# Mutating a Designed Minibinder Against a Bacterial Type-4 Uracil-DNA Glycosylase

The target is a type-4 uracil-DNA glycosylase from Bacteria, an enzyme that removes uracil from DNA. The binder, a small helical protein of 85 residues, covered a surface with three kinds of character: a helix displaying an exposed phenylalanine, a polar loop rich in arginine and glutamine, and a strand carrying a tryptophan. All structures and outcomes here come from computer prediction; nothing was measured in an assay.

Target sequence: MPRVTKLNDVNSVEKVESIRHQVQFCQDCQLARTRQRTVFGSGNPASKLMIVAEGPSAKDEQTGQPFTGPAGVLLDDVLAENQLSREQIWLTNLLKCRAFVWKDGQSNNRPPKSSEIRSCNRWLSQEVSLIAPTVILCMGTPAAKFIIRPSFRLAKERGIWFSDNGYAPFVSATYNPAYVLRMPGLGKDFYQGRRLLVEDIAEAKLKLQEVSVKSQLNLFLD

Starting binder sequence: MKKNKDEIEKLLRDFFEALLKAGKDPEKLQKVKDEFLKKARKKFPEQYEKIAEFGNSLQTKYYKEPDKEKAKKIFEEELKKFKKQ

This is the structural model for those sequences.
């Protein structure tokens, strides 16, 4: 058998870079007018685990990488507790451009608009097609509502698995790390939120192991 | 006021010249835009949003236009629109 994996790895890296450059010059929605830099997904293009969050922070916009501020530090910590790193997963957002409002000379992130998510989905769809994840873990309500369903309720449905999803065979949702960081200011327990992040990532890892074992058993029984 | 508008126009012209020097290399083009936005934010904070919108639009139009003379025409047209605001 030819080494399809090596050819696919080279083609995947080139295709990822091609899409990233196309995103750099995207004009599909009004965020193109105000972004400083687009933020494409990053990590391992051969990964079976994709994490999808809401959109870039101000820090992400500066670095061109997702999750590079305090939320990214928390994400790295909870990944490490699961013996994972960014280099082993594909990490991305619904939006590739920062959504913000100006107030008193300062810019503050805002929730994405539905029209912005729909316009930017052409890029997420291409990421999904190229990466072909087995598991998507949505981080935060906007990602969960868009990828799973509009009626999704994170507080009630976090950690539940949805199969036969149009983006991946298995999809689940957890909190956005940025929300967990804000929990103390909302009167909520940061350490409980953090523990749920660790647990939900652990469950995503276990789901991958389950699917891999079933695939190996199917090959053996043939 | 006129002095400020002349300084903004110089910034926009310097940006376009830097795009021309960068060619079509996406990484070089991003570095050119980063420096442009940094200067705009420092020197013209009150006009930053309009300047940033100009830069984002121009860079995309420049990138998609292979002919340098047409790119120069596009720049002058975009500059004219910017000055009417």
């Amino acid at each position: 058998m030819p080494r399809v994996t090596k050819l696919n790895d080279v083609n995947s890296v080139e295709k990822v870079e091609s899409i990233r450059h196309q995103v750099q010059f995207c004009q599909d929605c009004q965020l193109a007018r105000t972004r400083q830099r687009t933020v494409f997904g990053s990590g391992n293009p051969a990964s079976k685990l994709m994490i999808v969050a809401e959109g870039p922070s101000a820090k992400d916009e500066q670095t061109g990488q997702p999750f590079t501020g305090p939320a990214g530090v928390l994400l790295d910590d909870v990944l490490a507790e699961n013996q994972l790193s960014r280099e082993q997963i594909w990490l991305t957002n619904l939006l590739k451009c920062r959504a913000f409002v100006w107030k008193d000379g300062q810019s503050n992130n805002r929730p994405p608009k539905s029209s912005e998510i729909r316009s930017c989905n052409r890029w997420l769809s291409q990421e999904v097609s190229l990466i072909a994840p087995t598991v998507i873990l949505c981080m935060g309500t906007p990602a969960a509502k868009f990828i799973i369903r509009p009626s999704f309720r994170l507080a009630k449905e976090r950690g539940i698995w949805f199969s036969d999803n149009g983006y991946a065979p298995f999809v689940s949702a957890t909190y956005n790390p940025a929300y967990v960081l804000r929990m103390p200011g909302l009167g909520k327990d940061f350490y409980q939120g953090r523990r749920l992040l660790v647990e939900d990532i652990a469950e995503a890892k276990l789901k991958l192991q389950e699917v891999s074992v079933k695939s190996q058993l199917n090959l053996f029984l043939d | 006021m006129k002095k400020n508008k002349d300084e903004i126009e110089k910034l926009l012209r310097d940006f376009f010249e830097a795009l021309l020097k960068a060619g079509k290399d996406p990484e070089k083009l991003q570095k050119v835009k980063d420096e442009f936005l940094k200067k705009a934010r420092k020197k013209f904070p009150e006009q930053y949003e309009k300047i940033a919108e100009f830069g984002n639009s121009l860079q995309t139009k420049y990138y998609k236009e292979p002919d340098k003379e047409k790119a120069k025409k596009i720049f002058e047209e975009e500059l004219k629109k910017f000055k009417k605001q």

Two binder helices formed the modelled interface. From helix 2, Leu29 rested on the target's Phe25, Asp34 paired with the target's Arg37, and Lys33 and Arg41 hydrogen-bonded to the target's Gln36. From helix 3, Gln59, Thr60 and Tyr63 also surrounded Phe25, Asn56 bonded to the backbone of the target's loop, and Glu49 lay against the target's Trp102. In each round, mutations were made in the best design so far, called the parent.

1. The first round tested L29A, in helix 2. It was predicted to destabilize the complex severely, so the starting design remained the parent. Leu29 had lain against the target's Phe25; with Ala29, the model no longer placed the binder reliably. Alanine is much smaller than leucine and probably left that aromatic ring poorly covered.

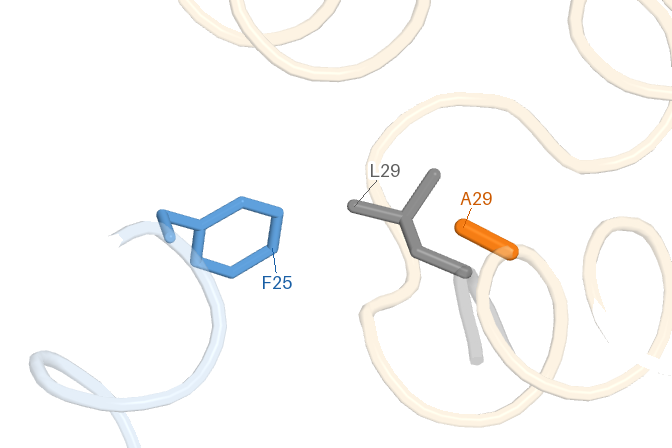
Close-up of L29A beside the target's Phe25, with the old side chain in gray, the new one in orange and the target in blue. Only one of the repeated predictions is pictured each time, with dashes for its possible hydrogen bonds; the text goes by what most predictions agree on, which may be fewer bonds.

2. The next round combined D34S in helix 2 with Y48H/Y63H/K64R in helix 3. The set ranked far lower than the parent, which was kept. Asp34 had formed a salt bridge with the target's Arg37, and Tyr63 had covered Phe25, while Tyr48 and Lys64 made only marginal contact. No dependable docking survived. Serine has no charge to offer Arg37, which may have contributed, but four simultaneous changes cannot be separated.

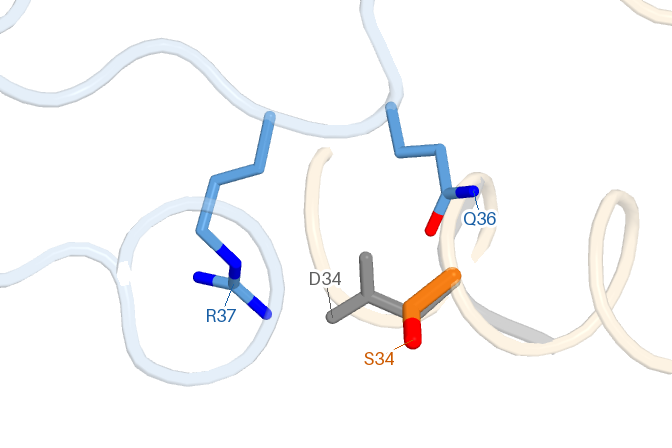
Close-up of D34S, laid onto the earlier design's pose, near the target's Gln36 and Arg37.

3. Q30D/Q59M changed one residue in each interface helix. The pair was predicted to destabilize the complex greatly, and the parent stood. Gln30 had rested against the target's Arg37 and Gln59 against its Phe25, but the variant's position on the target became uncertain. The old contacts do not explain this: a negative charge near arginine and a greasy side chain near phenylalanine both look reasonable on paper.

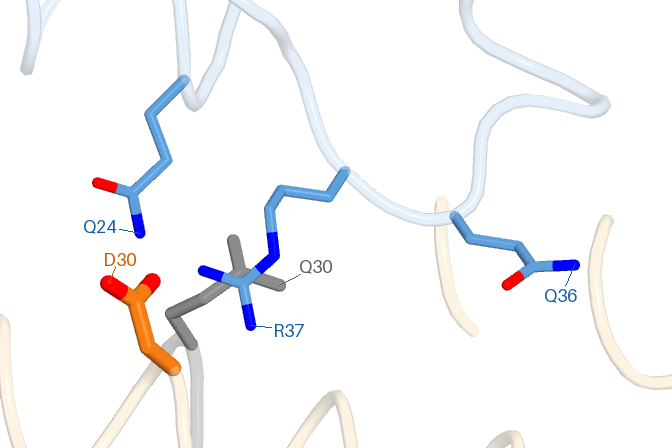
Close-up of Q30D, laid onto the earlier design's pose, near the target's Gln24, Gln36 and Arg37.

4. P26F replaced a proline in helix 2. The mutant ranked lower, and the parent was unchanged. Pro26 had touched the target's His21, with its backbone hydrogen-bonded to Gln24. Phe26 kept both interactions and even added contact with Phe25, so the contacts alone do not account for the loss. The larger ring may simply have fitted less comfortably.

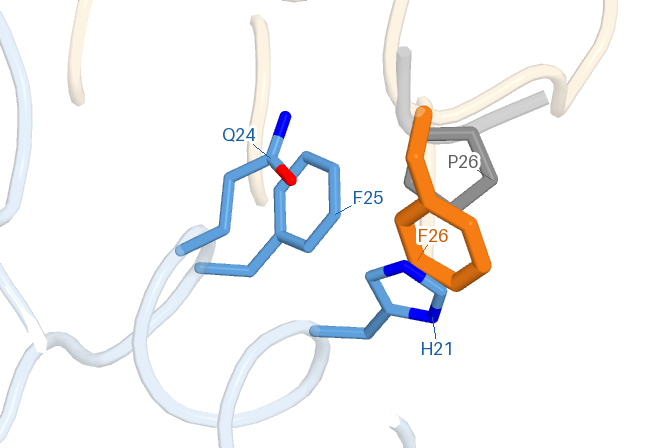
Close-up of P26F near the target's His21, Gln24 and Phe25.

5. T60S altered helix 3. It was predicted to stabilize the complex, and the serine version became the new parent. Thr60 had touched the target's Phe25 and Gln27 and hydrogen-bonded to Gln27. Ser60 stayed against Gln27, but its side chain now bonded to the backbone of Phe25. Serine keeps threonine's hydroxyl without the methyl group, and that smaller size may have allowed the new bond.

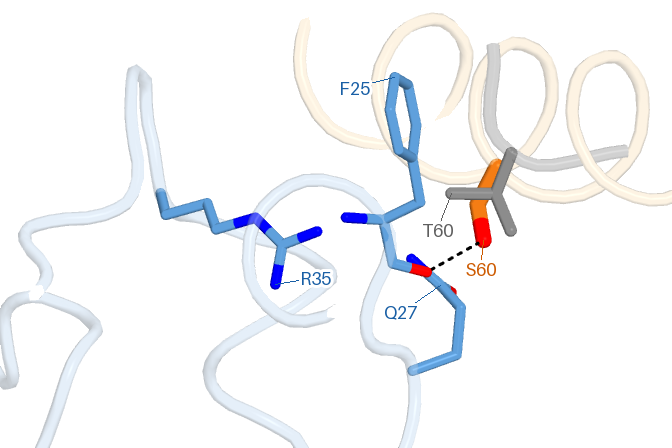
Close-up of T60S near the target's Phe25, Gln27 and Arg35.

6. L29D in helix 2 was joined by Y48A/E49I/S60R in helix 3. The combination ranked far below the parent, which carried on. It put at risk Leu29's contact with Phe25, a hydrogen bond from Glu49 to the target's Trp102, and the new Ser60 bond; Tyr48 had only grazed Gln36. The binder could no longer be placed with confidence. A charged aspartate is a poor match for Phe25 and is a plausible contributor, though not a proven one.

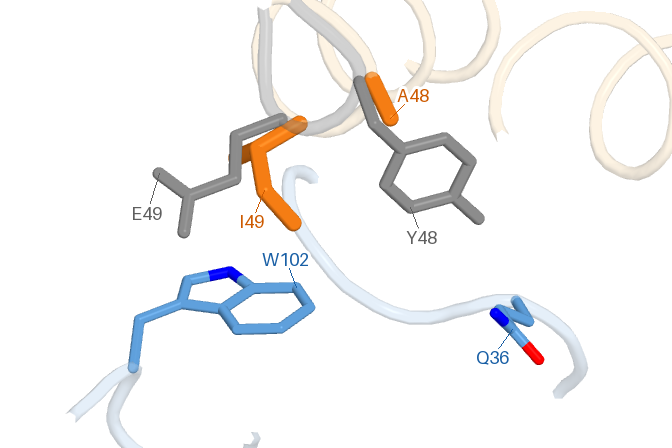
Close-up of E49I and Y48A, laid onto the earlier design's pose, near the target's Gln36 and Trp102.

7. R41K in helix 2 was tried with N56D/Q59K/S60Q in helix 3. Together they were predicted to destabilize the complex strongly, leaving the parent in place. Asn56 had hydrogen-bonded to the backbone of the target's Arg33 and Arg35, Ser60 to that of Phe25, and Gln59 had covered Phe25; Arg41 made only light contact. The modelled docking broke down. Glutamine is bulkier than serine, which may have disturbed the spot beside Phe25, but the blame cannot be assigned.

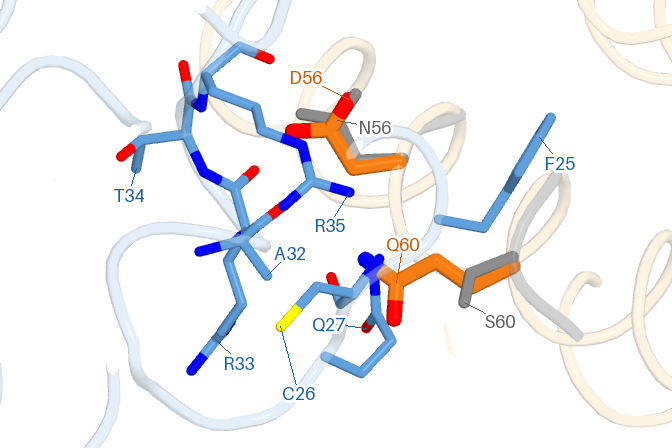
Close-up of N56D and S60Q, laid onto the earlier design's pose, near the target's Phe25, Gln27, Arg33 and Arg35.

8. E53A in helix 3 was paired with A71I in helix 4. The double mutant ranked higher and became the new parent. Glu53 had formed a salt bridge with the target's Arg33. Ala53 gave that up, yet still touched Arg33 and gained a hydrogen bond between the two backbones; nearby, the backbone of Asn56 gained one to Gln27. A smaller side chain may have let the helix settle closer. Residue 71 made no steady contact before or after, and its share in the gain is unknown.

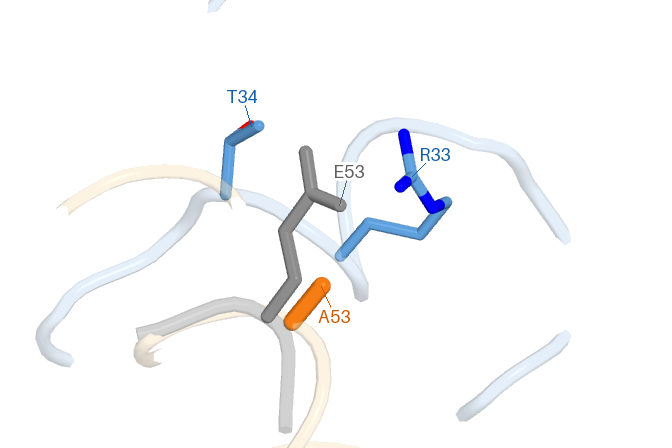
Close-up of E53A near the target's Arg33 and Thr34.

9. N56I stood alone in helix 3. It ranked far lower, and the parent was retained. The side chain of Asn56 had hydrogen-bonded to the backbone of the target's Ala32, Arg33 and Arg35, and its own backbone to Gln27. With isoleucine, no trustworthy arrangement emerged. Isoleucine's side chain cannot form hydrogen bonds, so the loop's polar backbone was probably left unsatisfied.

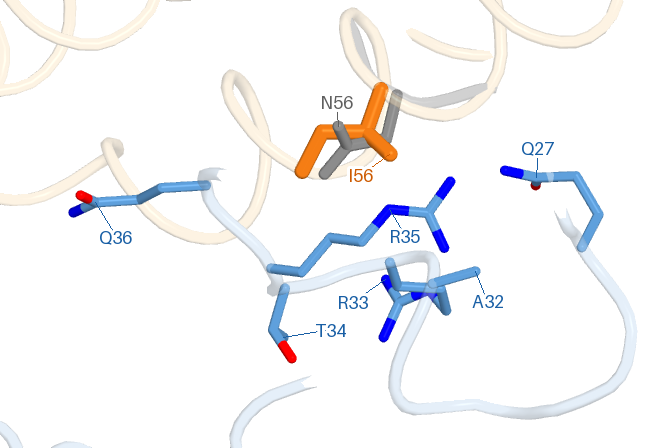
Close-up of N56I, laid onto the earlier design's pose, near the target's Gln27, Ala32, Arg33 and Arg35.

10. Y63R changed a residue toward the end of helix 3. The mutation was predicted to destabilize the complex, though not drastically, and was not carried forward. Arg63 still lay against the target's Phe25, as Tyr63 had, but Asn56 lost its hydrogen bond to the backbone of Arg33. A charged chain is probably a weaker partner for Phe25 than an aromatic ring.

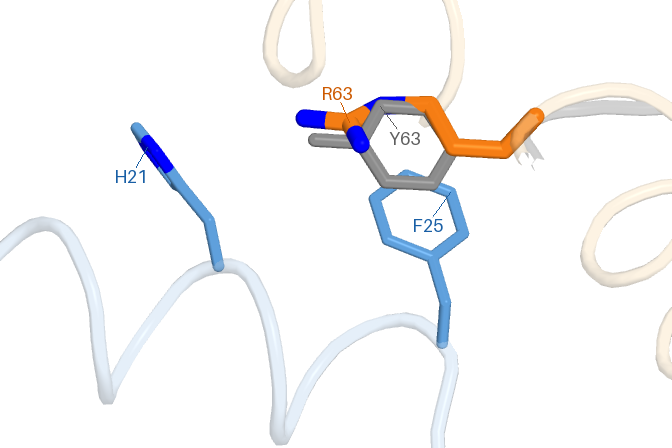
Close-up of Y63R near the target's His21 and Phe25.

11. P26V/Q30Y in helix 2 and S57K/Q59V in helix 3 were introduced together. The quadruple mutant ranked far lower, so the parent persisted. Pro26 had touched His21 and Phe25, Gln30 had hydrogen-bonded to the backbone of the target's Gln36 while resting on Arg37, and Gln59 had covered Phe25; Ser57 was peripheral. None of these contacts could be read reliably afterward, and nothing singles out one culprit.

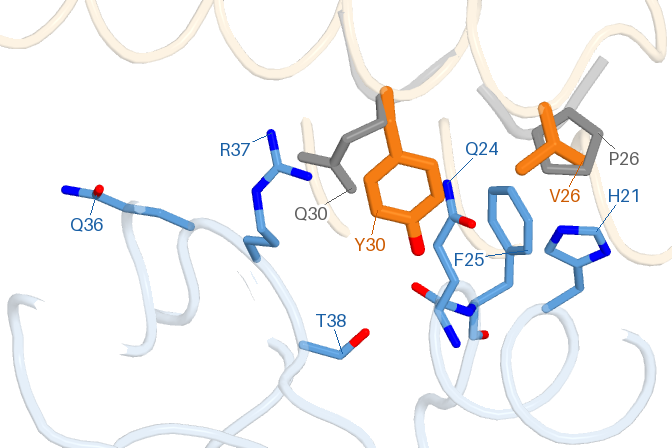
Close-up of Q30Y and P26V, laid onto the earlier design's pose, near the target's His21, Phe25, Gln36 and Arg37.

12. A53F/Y63R placed two larger side chains in helix 3. The pair was predicted to destabilize the complex severely, and the parent did not change. Phe53 still touched the target's Arg33 but lost the backbone bond to it; Lys33 lost its bond to the backbone of Gln36, and Asn56 its backbone bond to Gln27. Y63R alone, in the same parent, had cost less, so A53F probably added harm, perhaps through its bulk.

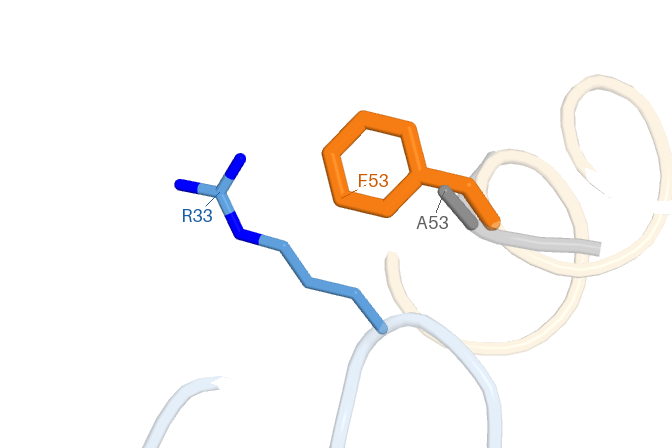
Close-up of A53F near the target's Arg33.

13. L12Q/D14E/F15Y in helix 1 accompanied E49L in helix 3. The set ranked higher and became the new parent. Glu49 had lacked steady contact in the preceding parent, whereas Leu49 lay against the target's Phe100 and Trp102. Lys64 also gained contact with Phe25 and a hydrogen bond to its backbone, while Asn56 lost its backbone bond to Gln27. A greasy leucine suits two aromatic rings, a likely source of the gain. The helix 1 residues touched nothing on the target, but their contribution was not tested separately.

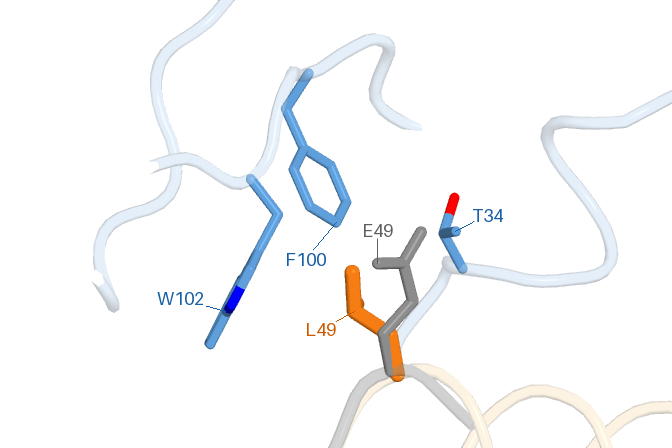
Close-up of E49L near the target's Thr34, Phe100 and Trp102.

14. L29N/L37Y altered two leucines in helix 2. The variant ranked far below the parent, which was kept. Leu29 had covered the target's Phe25 and Leu37 had rested on Gln36; afterward the model offered no firm placement. Polar asparagine probably suits Phe25 poorly, but the effect of L37Y remains unresolved.

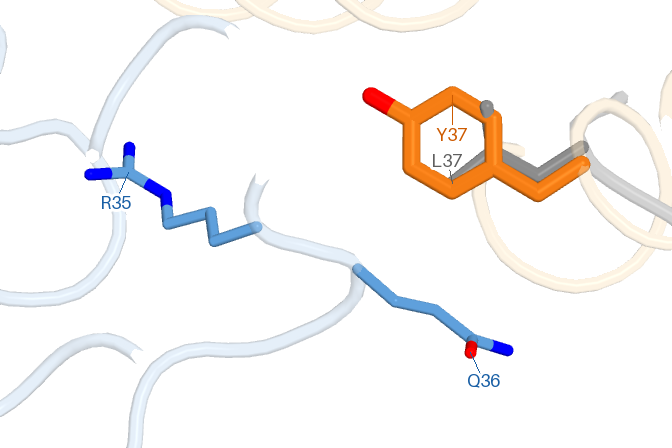
Close-up of L37Y near the target's Arg35 and Gln36.

15. K33A/L37F returned to the same helix. It was predicted to destabilize the complex greatly, and the parent held. Lys33 had hydrogen-bonded to the backbone of the target's Gln36 despite sitting near the positive Arg35; Ala33 made no steady contact. Phe37 still touched Gln36, as Leu37 had. Losing the lysine's bond is the clearer explanation, although the two mutations were not separated.

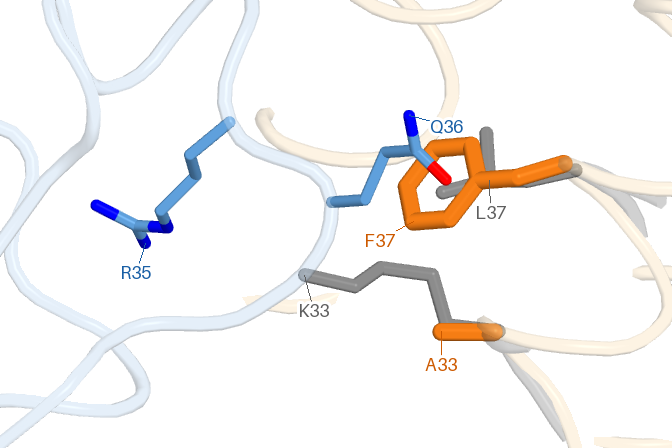
Close-up of L37F and K33A near the target's Arg35 and Gln36.

16. L29V was a modest change in helix 2. It ranked lower, and leucine stayed in the parent. Val29 still touched the target's Phe25, so the kind of contact was preserved. Valine is smaller than leucine and probably covered the ring less fully.

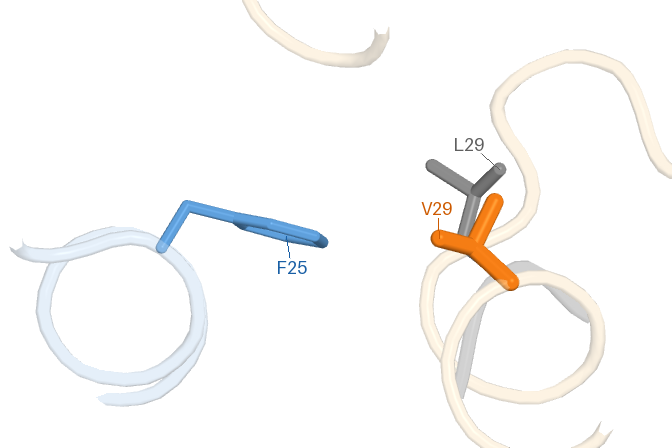
Close-up of L29V near the target's Phe25.

17. P26L/Q30L/R41Y in helix 2 joined Y63P in helix 3. The group was predicted to destabilize the complex severely, and the parent was left intact. It replaced Pro26 and Tyr63 beside Phe25, along with Gln30 and Arg41, which had both hydrogen-bonded to the target's Gln36. The binder's placement became unreliable. Leucine cannot replace glutamine's side-chain hydrogen bond, and proline tends to disrupt helices, but the individual costs are unknown.

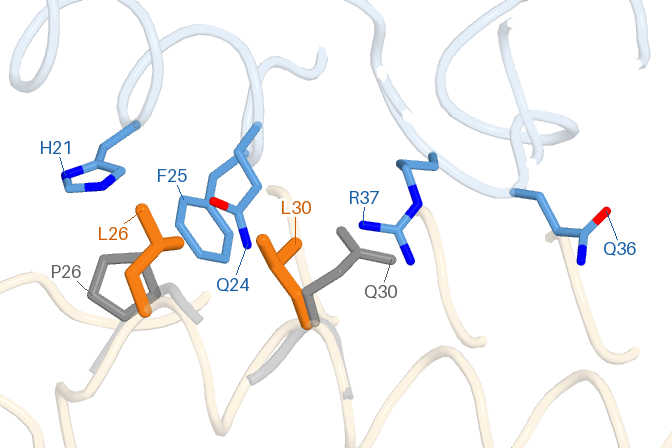
Close-up of Q30L and P26L, laid onto the earlier design's pose, near the target's His21, Phe25, Gln36 and Arg37.

The best design overall was therefore the parent from round 13, carrying T60S, E53A/A71I and L12Q/D14E/F15Y/E49L. It ranked far higher than the starting design.

Final binder sequence: MKKNKDEIEKLQREYFEALLKAGKDPEKLQKVKDEFLKKARKKFPEQYLKIAAFGNSLQSKYYKEPDKEKIKKIFEEELKKFKKQ

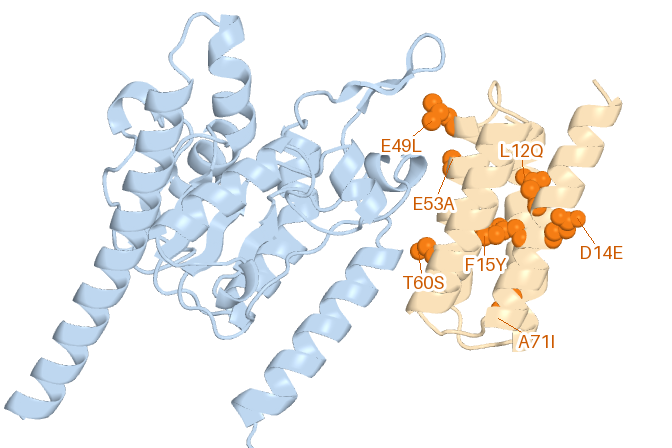
The whole final complex, with the target in pale blue, the binder in pale orange and the side chains that differ from the start as orange spheres.

What the predictions favor is a binder that covers Phe25 of the target while meeting the polar loop beside it. Position 29 carries much of that task and favors leucine: alanine and valine each ranked lower alone. Tyrosine is favored over arginine at 63, and proline over phenylalanine at 26. Serine at 60 ranked above threonine; the larger arginine and glutamine appeared only in losing groups.

Along the loop, position 56 needs asparagine's hydrogen-bonding side chain, since isoleucine alone was predicted to be very costly. Position 53 seems to want something small, though alanine arrived with A71I. Lysine at 33, aspartate at 34 and glutamine at 30 and 59 look worth keeping, but their replacements were never tested alone. Near Phe100 and Trp102, leucine at 49 is promising, with the same caution.

The things to avoid are a shortened or polar side chain at 29, bulk at 53, and the loss of hydrogen bonds to the loop's backbone.